# Editing a nanobody against a plant cysteine proteinase inhibitor

The target is a cysteine proteinase inhibitor from a flowering plant: MASGGWQPIVAAENDKEVEDIGKFAVEEHNKEANAGLSFVRVVGGRTQVVAGVNYDLTISARDTAGVTGTYEARVWVKAWENFKKLTSFKRLY

The starting binder is a nanobody (VHH): QVQLQESGGGLVQPGGSLRLSCAASGLTFRIFAMGWFRQAPGKEREFVAMIIWSSGDTDYADSVKGRFTISRDNGKNTVYLQMDSLKPEDTAVYYCAAYLRRPNLIVPSLGNVSWGQGTQVTVSS

Predicted complex (target, then binder):
């Protein structure tokens, strides 16, 4: 298995469920940081099996000045509880 | 697909114990996680416990932590729920659930769940 138990998401940019998780991450970040990012797309990502699934996503999003940036977001998901939690969000470049 | 067969329900006095079993058959290689939900009369089905098939990691509802223990036997494709210190509030139909992987991924679809038929647990003096 991959180091640290992380596995790449094949064709993440075409995956509707991954897209929904990316949208959730941007929305949660906007609330927590009082930001105004607009989700553009998921660029890529990886998953890790835990007590659920950790998603580590690379997300394209546009700021309030219209500048597109690249961000890393971590979201913990437990499907059986309909639970999602943003655990990390940072700008990469 | 995956078929689930529960067993082990019954009538027990408060403070007693029961052990539920759920055996999976069919396309069992697709199982991501197995666990238990319950539904009392007039209430919505609620999460009880889940075990991740590959890692053995577990998750529990707060209301059962410390009293219920989920475990698995991978060789038999079976999950167990040991229920101790039972209370009248635990009375419900208990349903086995299996979350199935998407065909080319290691993670489940959020809505891809197989259910058992349910087994009644009644806790009454």
């Amino acid at each position: 298995m991959a180091s640290g138990g992380w596995q790449p998401i094949v064709a993440a940019e075409n995956d509707k469920e991954v897209e929904d998780i990316g949208k959730f991450a941007v929305e949660e970040h906007n609330k927590e940081a009082n930001a105004g990012l607009s989700f553009v797309r998921v660029v890529g990502g990886r998953t890790q099996v835990v007590a659920g699934v950790n998603y580590d996503l690379t997300i394209s999003a546009r700021d309030t000045a219209g500048v597109t940036g690249t961000y890393e977001a971590r979201v913990w998901v437990k499907a059986w509880e309909n639970f999602k939690k943003l655990t990390s969000f940072k700008r990469l470049y | 697909q995956v078929q689930l067969q529960e067993s082990g329900g019954g009538l027990v006095q408060p403070g007693g114990s029961l052990r539920l079993s759920c055996a999976a058959s069919g396309l069992t290689f697709r199982i991501f996680a197995m666990g238990w939900f319950r539904q009392a009369p007039g209430k919505e089905r609620e999460f009880v416990a889940m075990i991740i098939w590959s890692s053995g990691d577990t998750d529990y509802a707060d209301s059962v932590k410390g009293r219920f223990t989920i475990s698995r036997d991978n060789g038999k494709n079976t999950v167990y729920l040991q229920m101790d210190s039972l209370k009248p509030e635990d009375t419900a139909v208990y349903y086995c659930a299996a979350y199935l992987r998407r065909p080319n991924l290691i993670v489940p679809s959020l809505g891809n769940v197989s259910w058992g038929q349910g087994t009644q647990v009644t806790v009454s003096s």

The site on the target includes the N-terminal stretch (M1 to G4, Q7, I9), D15 and the helical residues E17 and I21. It continues across strand residues T47, V49, V53, Y55, V77 and K78, the V50–G52 loop, and helical A79–E81. Numbering is sequential along each chain and follows no antibody scheme.

All structures and outcomes here come from computational prediction, and none is measured. Each trial is compared with the reference, the best design so far. The first reference is the starting nanobody, for which no reliable binding pose is predicted.

## Trial 1: M50R

M50R is predicted to come out behind the reference. It puts a long, positively charged side chain in place of a nonpolar one in CDR2. Neither design has a reliable pose, so contacts cannot explain the decline. M50 stays.

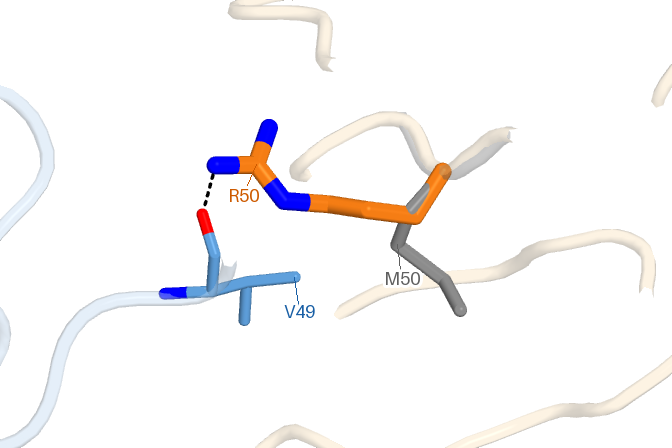
M50R near target V49, with the old binder laid onto the new pose; in close-ups the old side chain is gray, the new one orange and target residues blue. Dashes in these pictures mark polar contacts in a single prediction; the text counts only contacts that most of the models share.

## Trial 2: V107P

The V107P substitution is about neutral for predicted affinity. Proline restricts the CDR3 backbone while keeping the position small and nonpolar, but the pose remains too uncertain to interpret. The reference keeps V107.

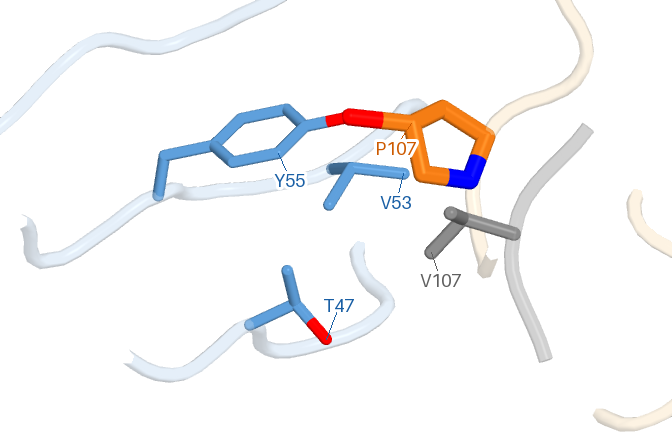
V107P with target T47, V53 and Y55.

## Trial 3: Y99R

With Y99R, the binder is expected to hold the target more loosely. An aromatic ring in CDR3 gives way to a flexible, charged side chain. Again there is no dependable pose to supply a reason, and Y99 stays.

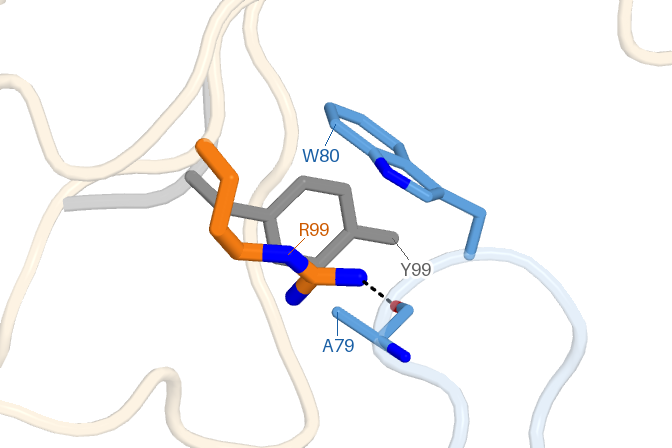
Y99R with target A79 and W80.

## Trial 4: D57E/I106D

D57E/I106D strengthens predicted binding, and the pair becomes the reference. A defined pose now emerges, in which the longer acid E57 in CDR2 grazes target V50 and A51, while D106 in CDR3 brushes target V49. Such light contacts hardly explain the gain, and neither edit can be credited alone.

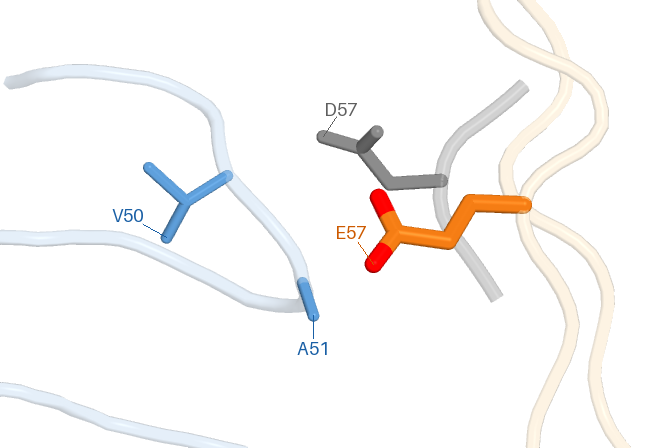
D57E with target V50 and A51.

## Trial 5: M50Y/Y99L

Here M50Y/Y99L is examined, and predicted binding is greatly diminished. In the reference, binder M50 lies against target W80, and binder Y99 against target A79 and W80. The variant has no reliable pose and is dropped. Both edits preserve largely hydrophobic side chains, which suggests that shape also matters around this tryptophan.

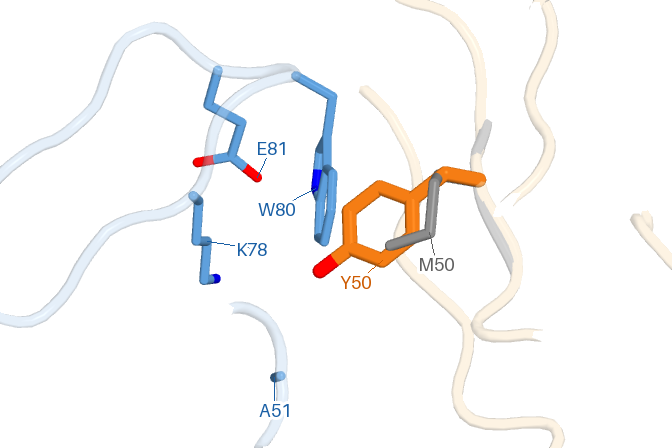
M50Y laid onto the earlier pose, with target A51, K78, W80 and E81.

## Trial 6: E57G/L110F

E57G/L110F leaves computed affinity lower. Glycine gives up the light contact of E57 with target V50 and A51. In CDR3, F110 retains the backbone hydrogen bond to target E17, but rests on target V77 and A79 where L110 rested on I21. Either the lost side chain or the shifted packing could be responsible, and neither edit is kept.

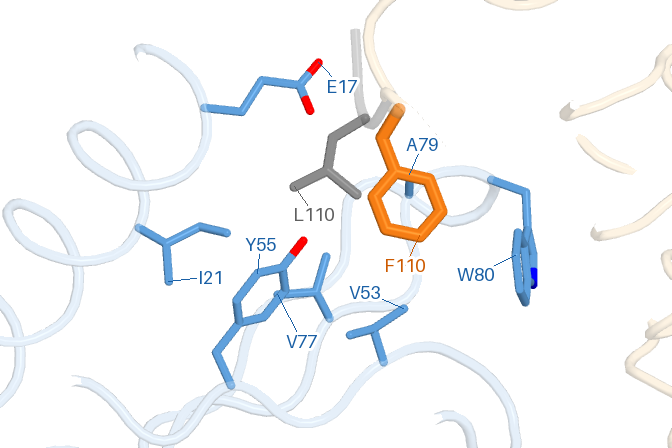
L110F with target E17, I21, V77, A79 and their neighbors.

## Trial 7: D106G

D106G is expected to fall behind the reference. The faint contact at this position moves from target V49 to target Q7, and binder L110 gains packing on target A79. These shifts offer no clear explanation, although glycine may make CDR3 too flexible. D106 stays.

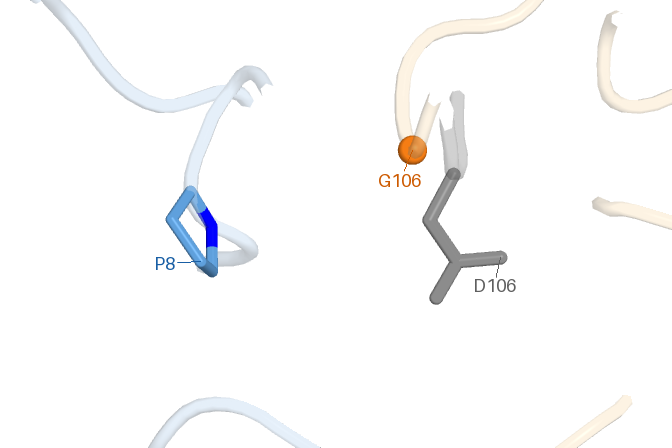
D106G near target P8, with the old binder laid onto the new pose.

## Trial 8: L105Q/S109G

The L105Q/S109G substitutions reduce predicted affinity. In the reference CDR3, L105 packs against target I9 and S109 forms a hydrogen bond with target E17. Glutamine is a polar partner for isoleucine, and glycine has no hydroxyl to offer glutamate, so either edit could cost an interaction. The pose becomes uncertain, and both are discarded.

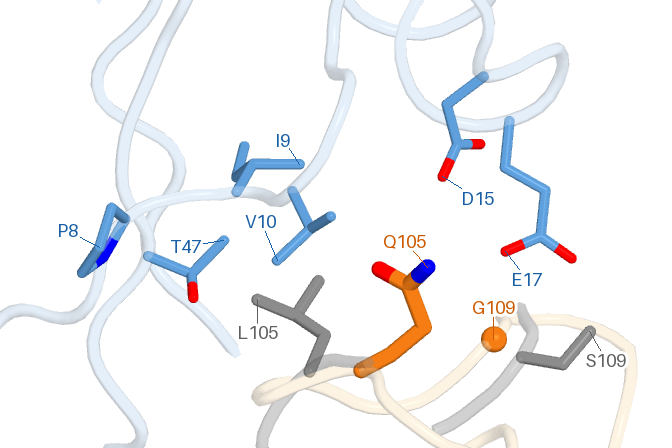
L105Q/S109G with target I9, E17 and nearby residues.

## Trial 9: V107A/S109N

With V107A/S109N, the binder is predicted to hold the target far more loosely, and the pair is dropped. Binder V107 sits against target V53, which alanine may be too short to reach. Asparagine can donate a hydrogen bond, but may not meet target E17 as serine does. With no reliable pose for the variant, both explanations remain tentative.

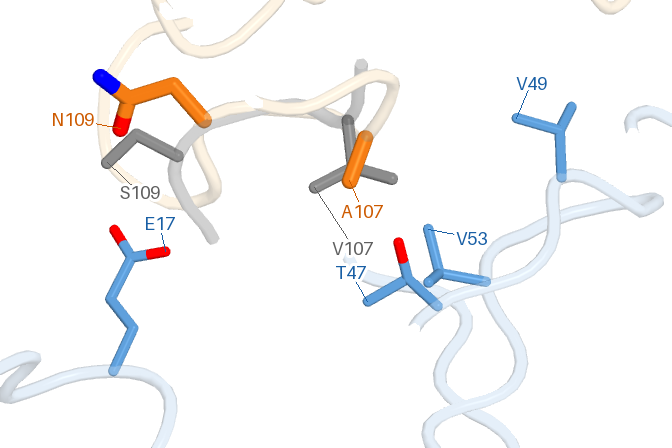
V107A/S109N with target E17, T47, V49 and V53.

## Trial 10: M50I/I52L

M50I/I52L weakens modelled binding. Both original CDR2 residues press against target W80, and the variant loses a well-defined pose. These conservative edits mainly alter branching, again suggesting that a close fit around the indole ring matters. The reference is unchanged.

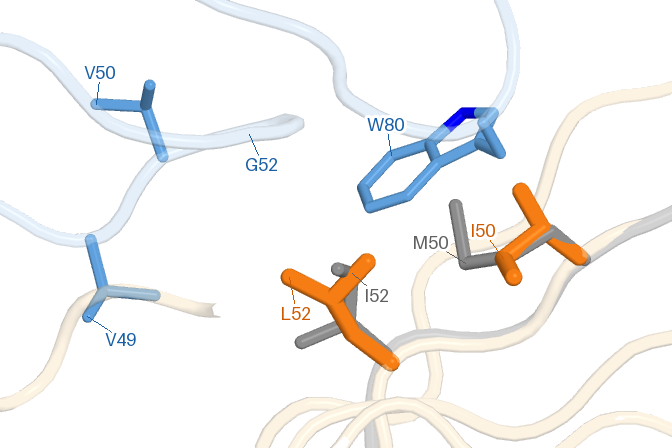
M50I/I52L laid onto the earlier pose, with target V49, V50, G52 and W80.

## Trial 11: Y99Q/L110V

With Y99Q/L110V, predicted binding is sharply diminished. Glutamine removes the ring that covers target A79 and W80, while valine shortens the side chain that reaches target I21. Reduced nonpolar contact at either place could explain why no reliable pose remains. Neither edit carries forward.

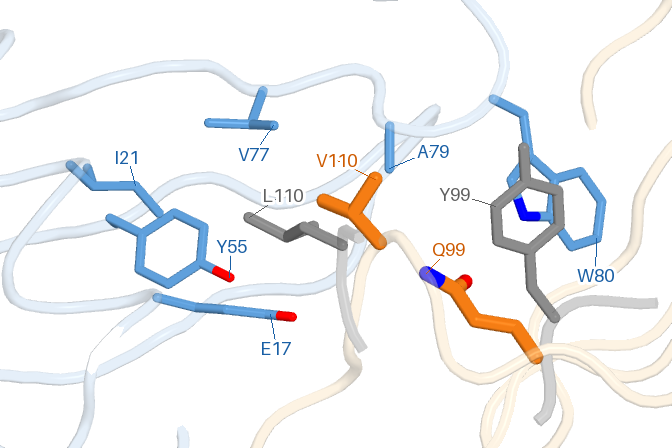
Y99Q/L110V with target E17, I21, Y55, V77, A79 and W80.

## Trial 12: N104I/P108W

N104I/P108W leaves expected affinity much lower. The original CDR3 residues only skim the target, N104 at V10 and P108 at E17 and V53, yet the variant has no dependable pose. They may help shape the loop, or there may be no room for tryptophan. Both original residues stay.

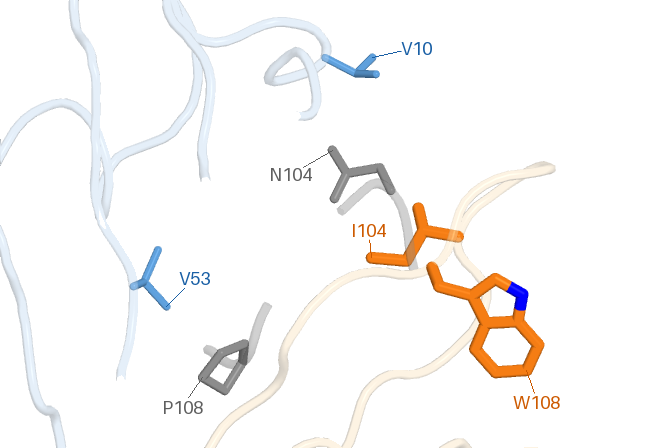
N104I/P108W laid onto the earlier pose, with target V10 and V53.

## Trial 13: S55L/L105M

S55L/L105M is predicted to come out ahead and becomes the reference. In CDR2, S55 makes no steady contact, whereas L55 reaches target S3, V49 and V50. M105 preserves the packing on target I9. Elsewhere, binder R102 loses its salt bridge to target E17, and binder L110 its contact with target I21. Leucine against the target's valines plausibly outweighs these losses, although the two edits are not tested separately.

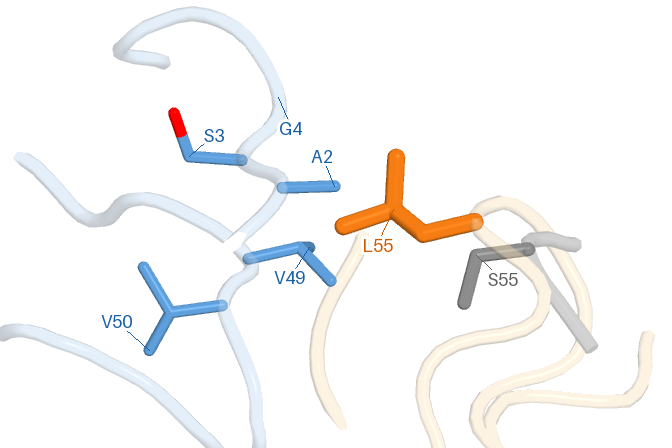
S55L with target A2, S3, G4, V49 and V50.

## Trial 14: N104F/V107W

The N104F/V107W substitutions reduce computed affinity and are not kept. F104 loses the faint contact with target V10. V107 packs against target T47 and V53, whereas W107 keeps T47 but exchanges V53 for I9. Binder M105 moves from target I9 to V10, and the salt bridge from binder R102 to target E17 returns. The bulky tryptophan may displace a better-fitting arrangement of CDR3.

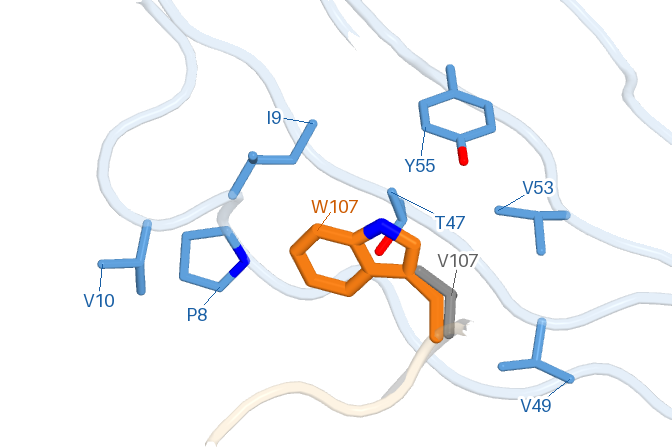
V107W with target I9, V10, T47, V53 and their neighbors.

## Trial 15: D59M/V113A

With D59M/V113A, the binder is predicted to hold the target far more tightly, and this design becomes the reference. In CDR2, D59 forms a salt bridge with target K78 and a hydrogen bond with target W80, but also lies near the like charge of target E81. M59 replaces all this with packing against target A51 and W80.

Binder A33 also gains contact with target W80, binder R102 regains its salt bridge to target E17, and binder L110 returns to target I21. Position 113 in CDR3 makes no steady contact in either design. Less repulsion and better nonpolar packing are a plausible cause of the gain, though an indirect contribution from V113A cannot be excluded.

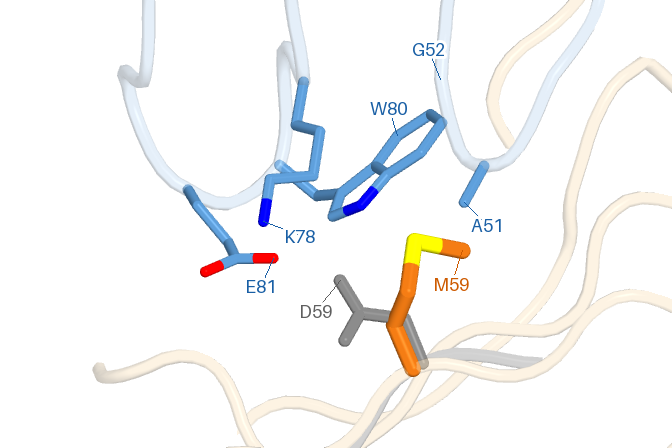
D59M with target A51, G52, K78, W80 and E81.

## Trial 16: F32W/S109F

F32W/S109F greatly weakens predicted binding. F32 in CDR1 nestles against target V49, V53 and W80, while S109 in this reference only grazes target E17 and A79. Both edits add bulk, and phenylalanine also removes a hydroxyl beside the target's glutamate. Crowding may explain the loss of a reliable pose. The pair is dropped.

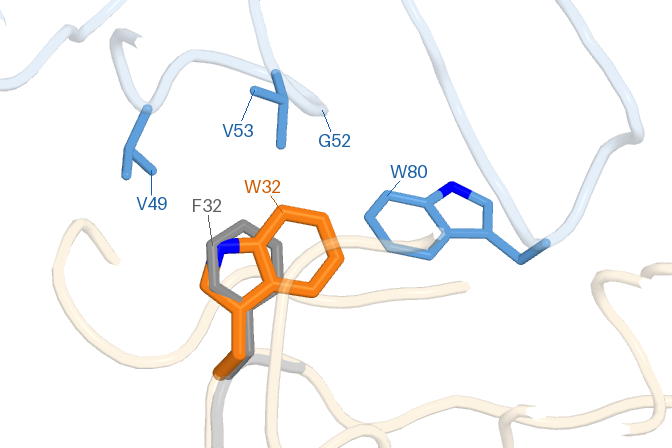
F32W laid onto the earlier pose, with target V49, G52, V53 and W80.

## Trial 17: F29S

Here F29S is examined. Predicted binding is enhanced, and the edit is kept. Neither side chain at this CDR1 position makes steady contact with the target, although binder M59 gains packing against target K78. The effect is presumably indirect, and the contacts do not establish its cause.

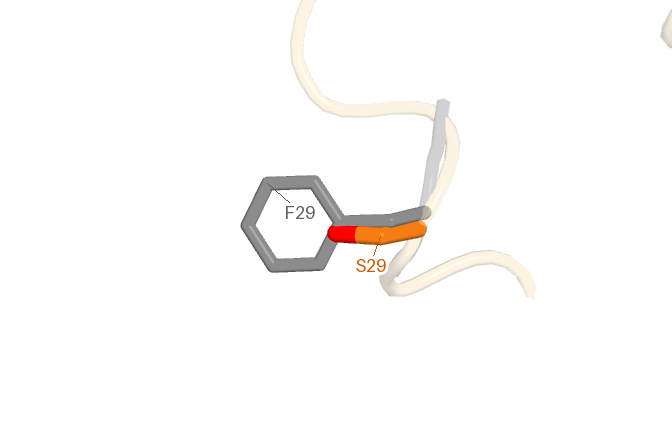
F29S, with no target residue close enough to be drawn.

## The resulting design

The best design carries F29S/S55L/D57E/D59M/L105M/I106D/V113A. It is predicted to bind far better than the starting nanobody, with a confidently modelled interface.

Its sequence is: QVQLQESGGGLVQPGGSLRLSCAASGLTSRIFAMGWFRQAPGKEREFVAMIIWSLGETMYADSVKGRFTISRDNGKNTVYLQMDSLKPEDTAVYYCAAYLRRPNMDVPSLGNASWGQGTQVTVSS

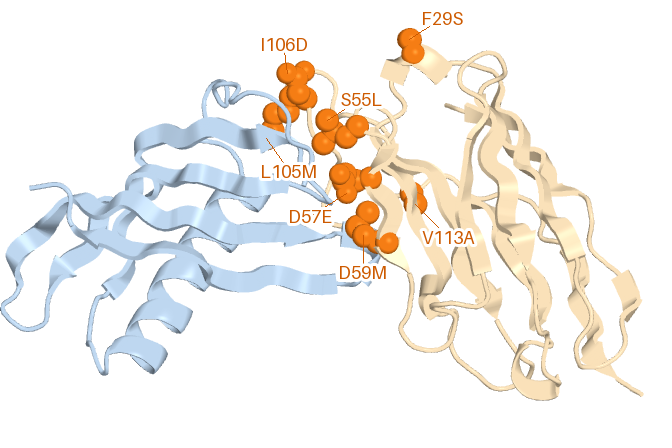
The whole final complex, with the target pale blue, the binder pale orange and side chains that differ from the start as orange spheres.

## What this target wants from a binder

The predictions favor a closely fitted hydrophobic pocket around target W80. Binder F32, A33, M50, I52, M59 and Y99 line it, together with framework F37 and F47. Position 59 appears better served by a flexible nonpolar side chain than by an acid near target E81. Every variant altering binder F32, M50, I52 or Y99 fares worse, although most carry more than one edit.

Beside this pocket, the models favor nonpolar contacts from binder L55 to target V49 and V50, M105 to target I9, V107 to target T47 and V53, and L110 to target I21. Binder E57 lies against target A2 and A51 and forms a hydrogen bond with the A2 backbone.

The target's acidic patch suits positive charge and hydrogen bond donors. Binder R102 forms salt bridges with target D15 and E17, while binder S109 and the L110 backbone form hydrogen bonds with target E17.

The predictions discourage reshaping the original residues around target W80, replacing binder S109, putting glycine at binder position 106, and adding large aromatic side chains along binder positions 107–110.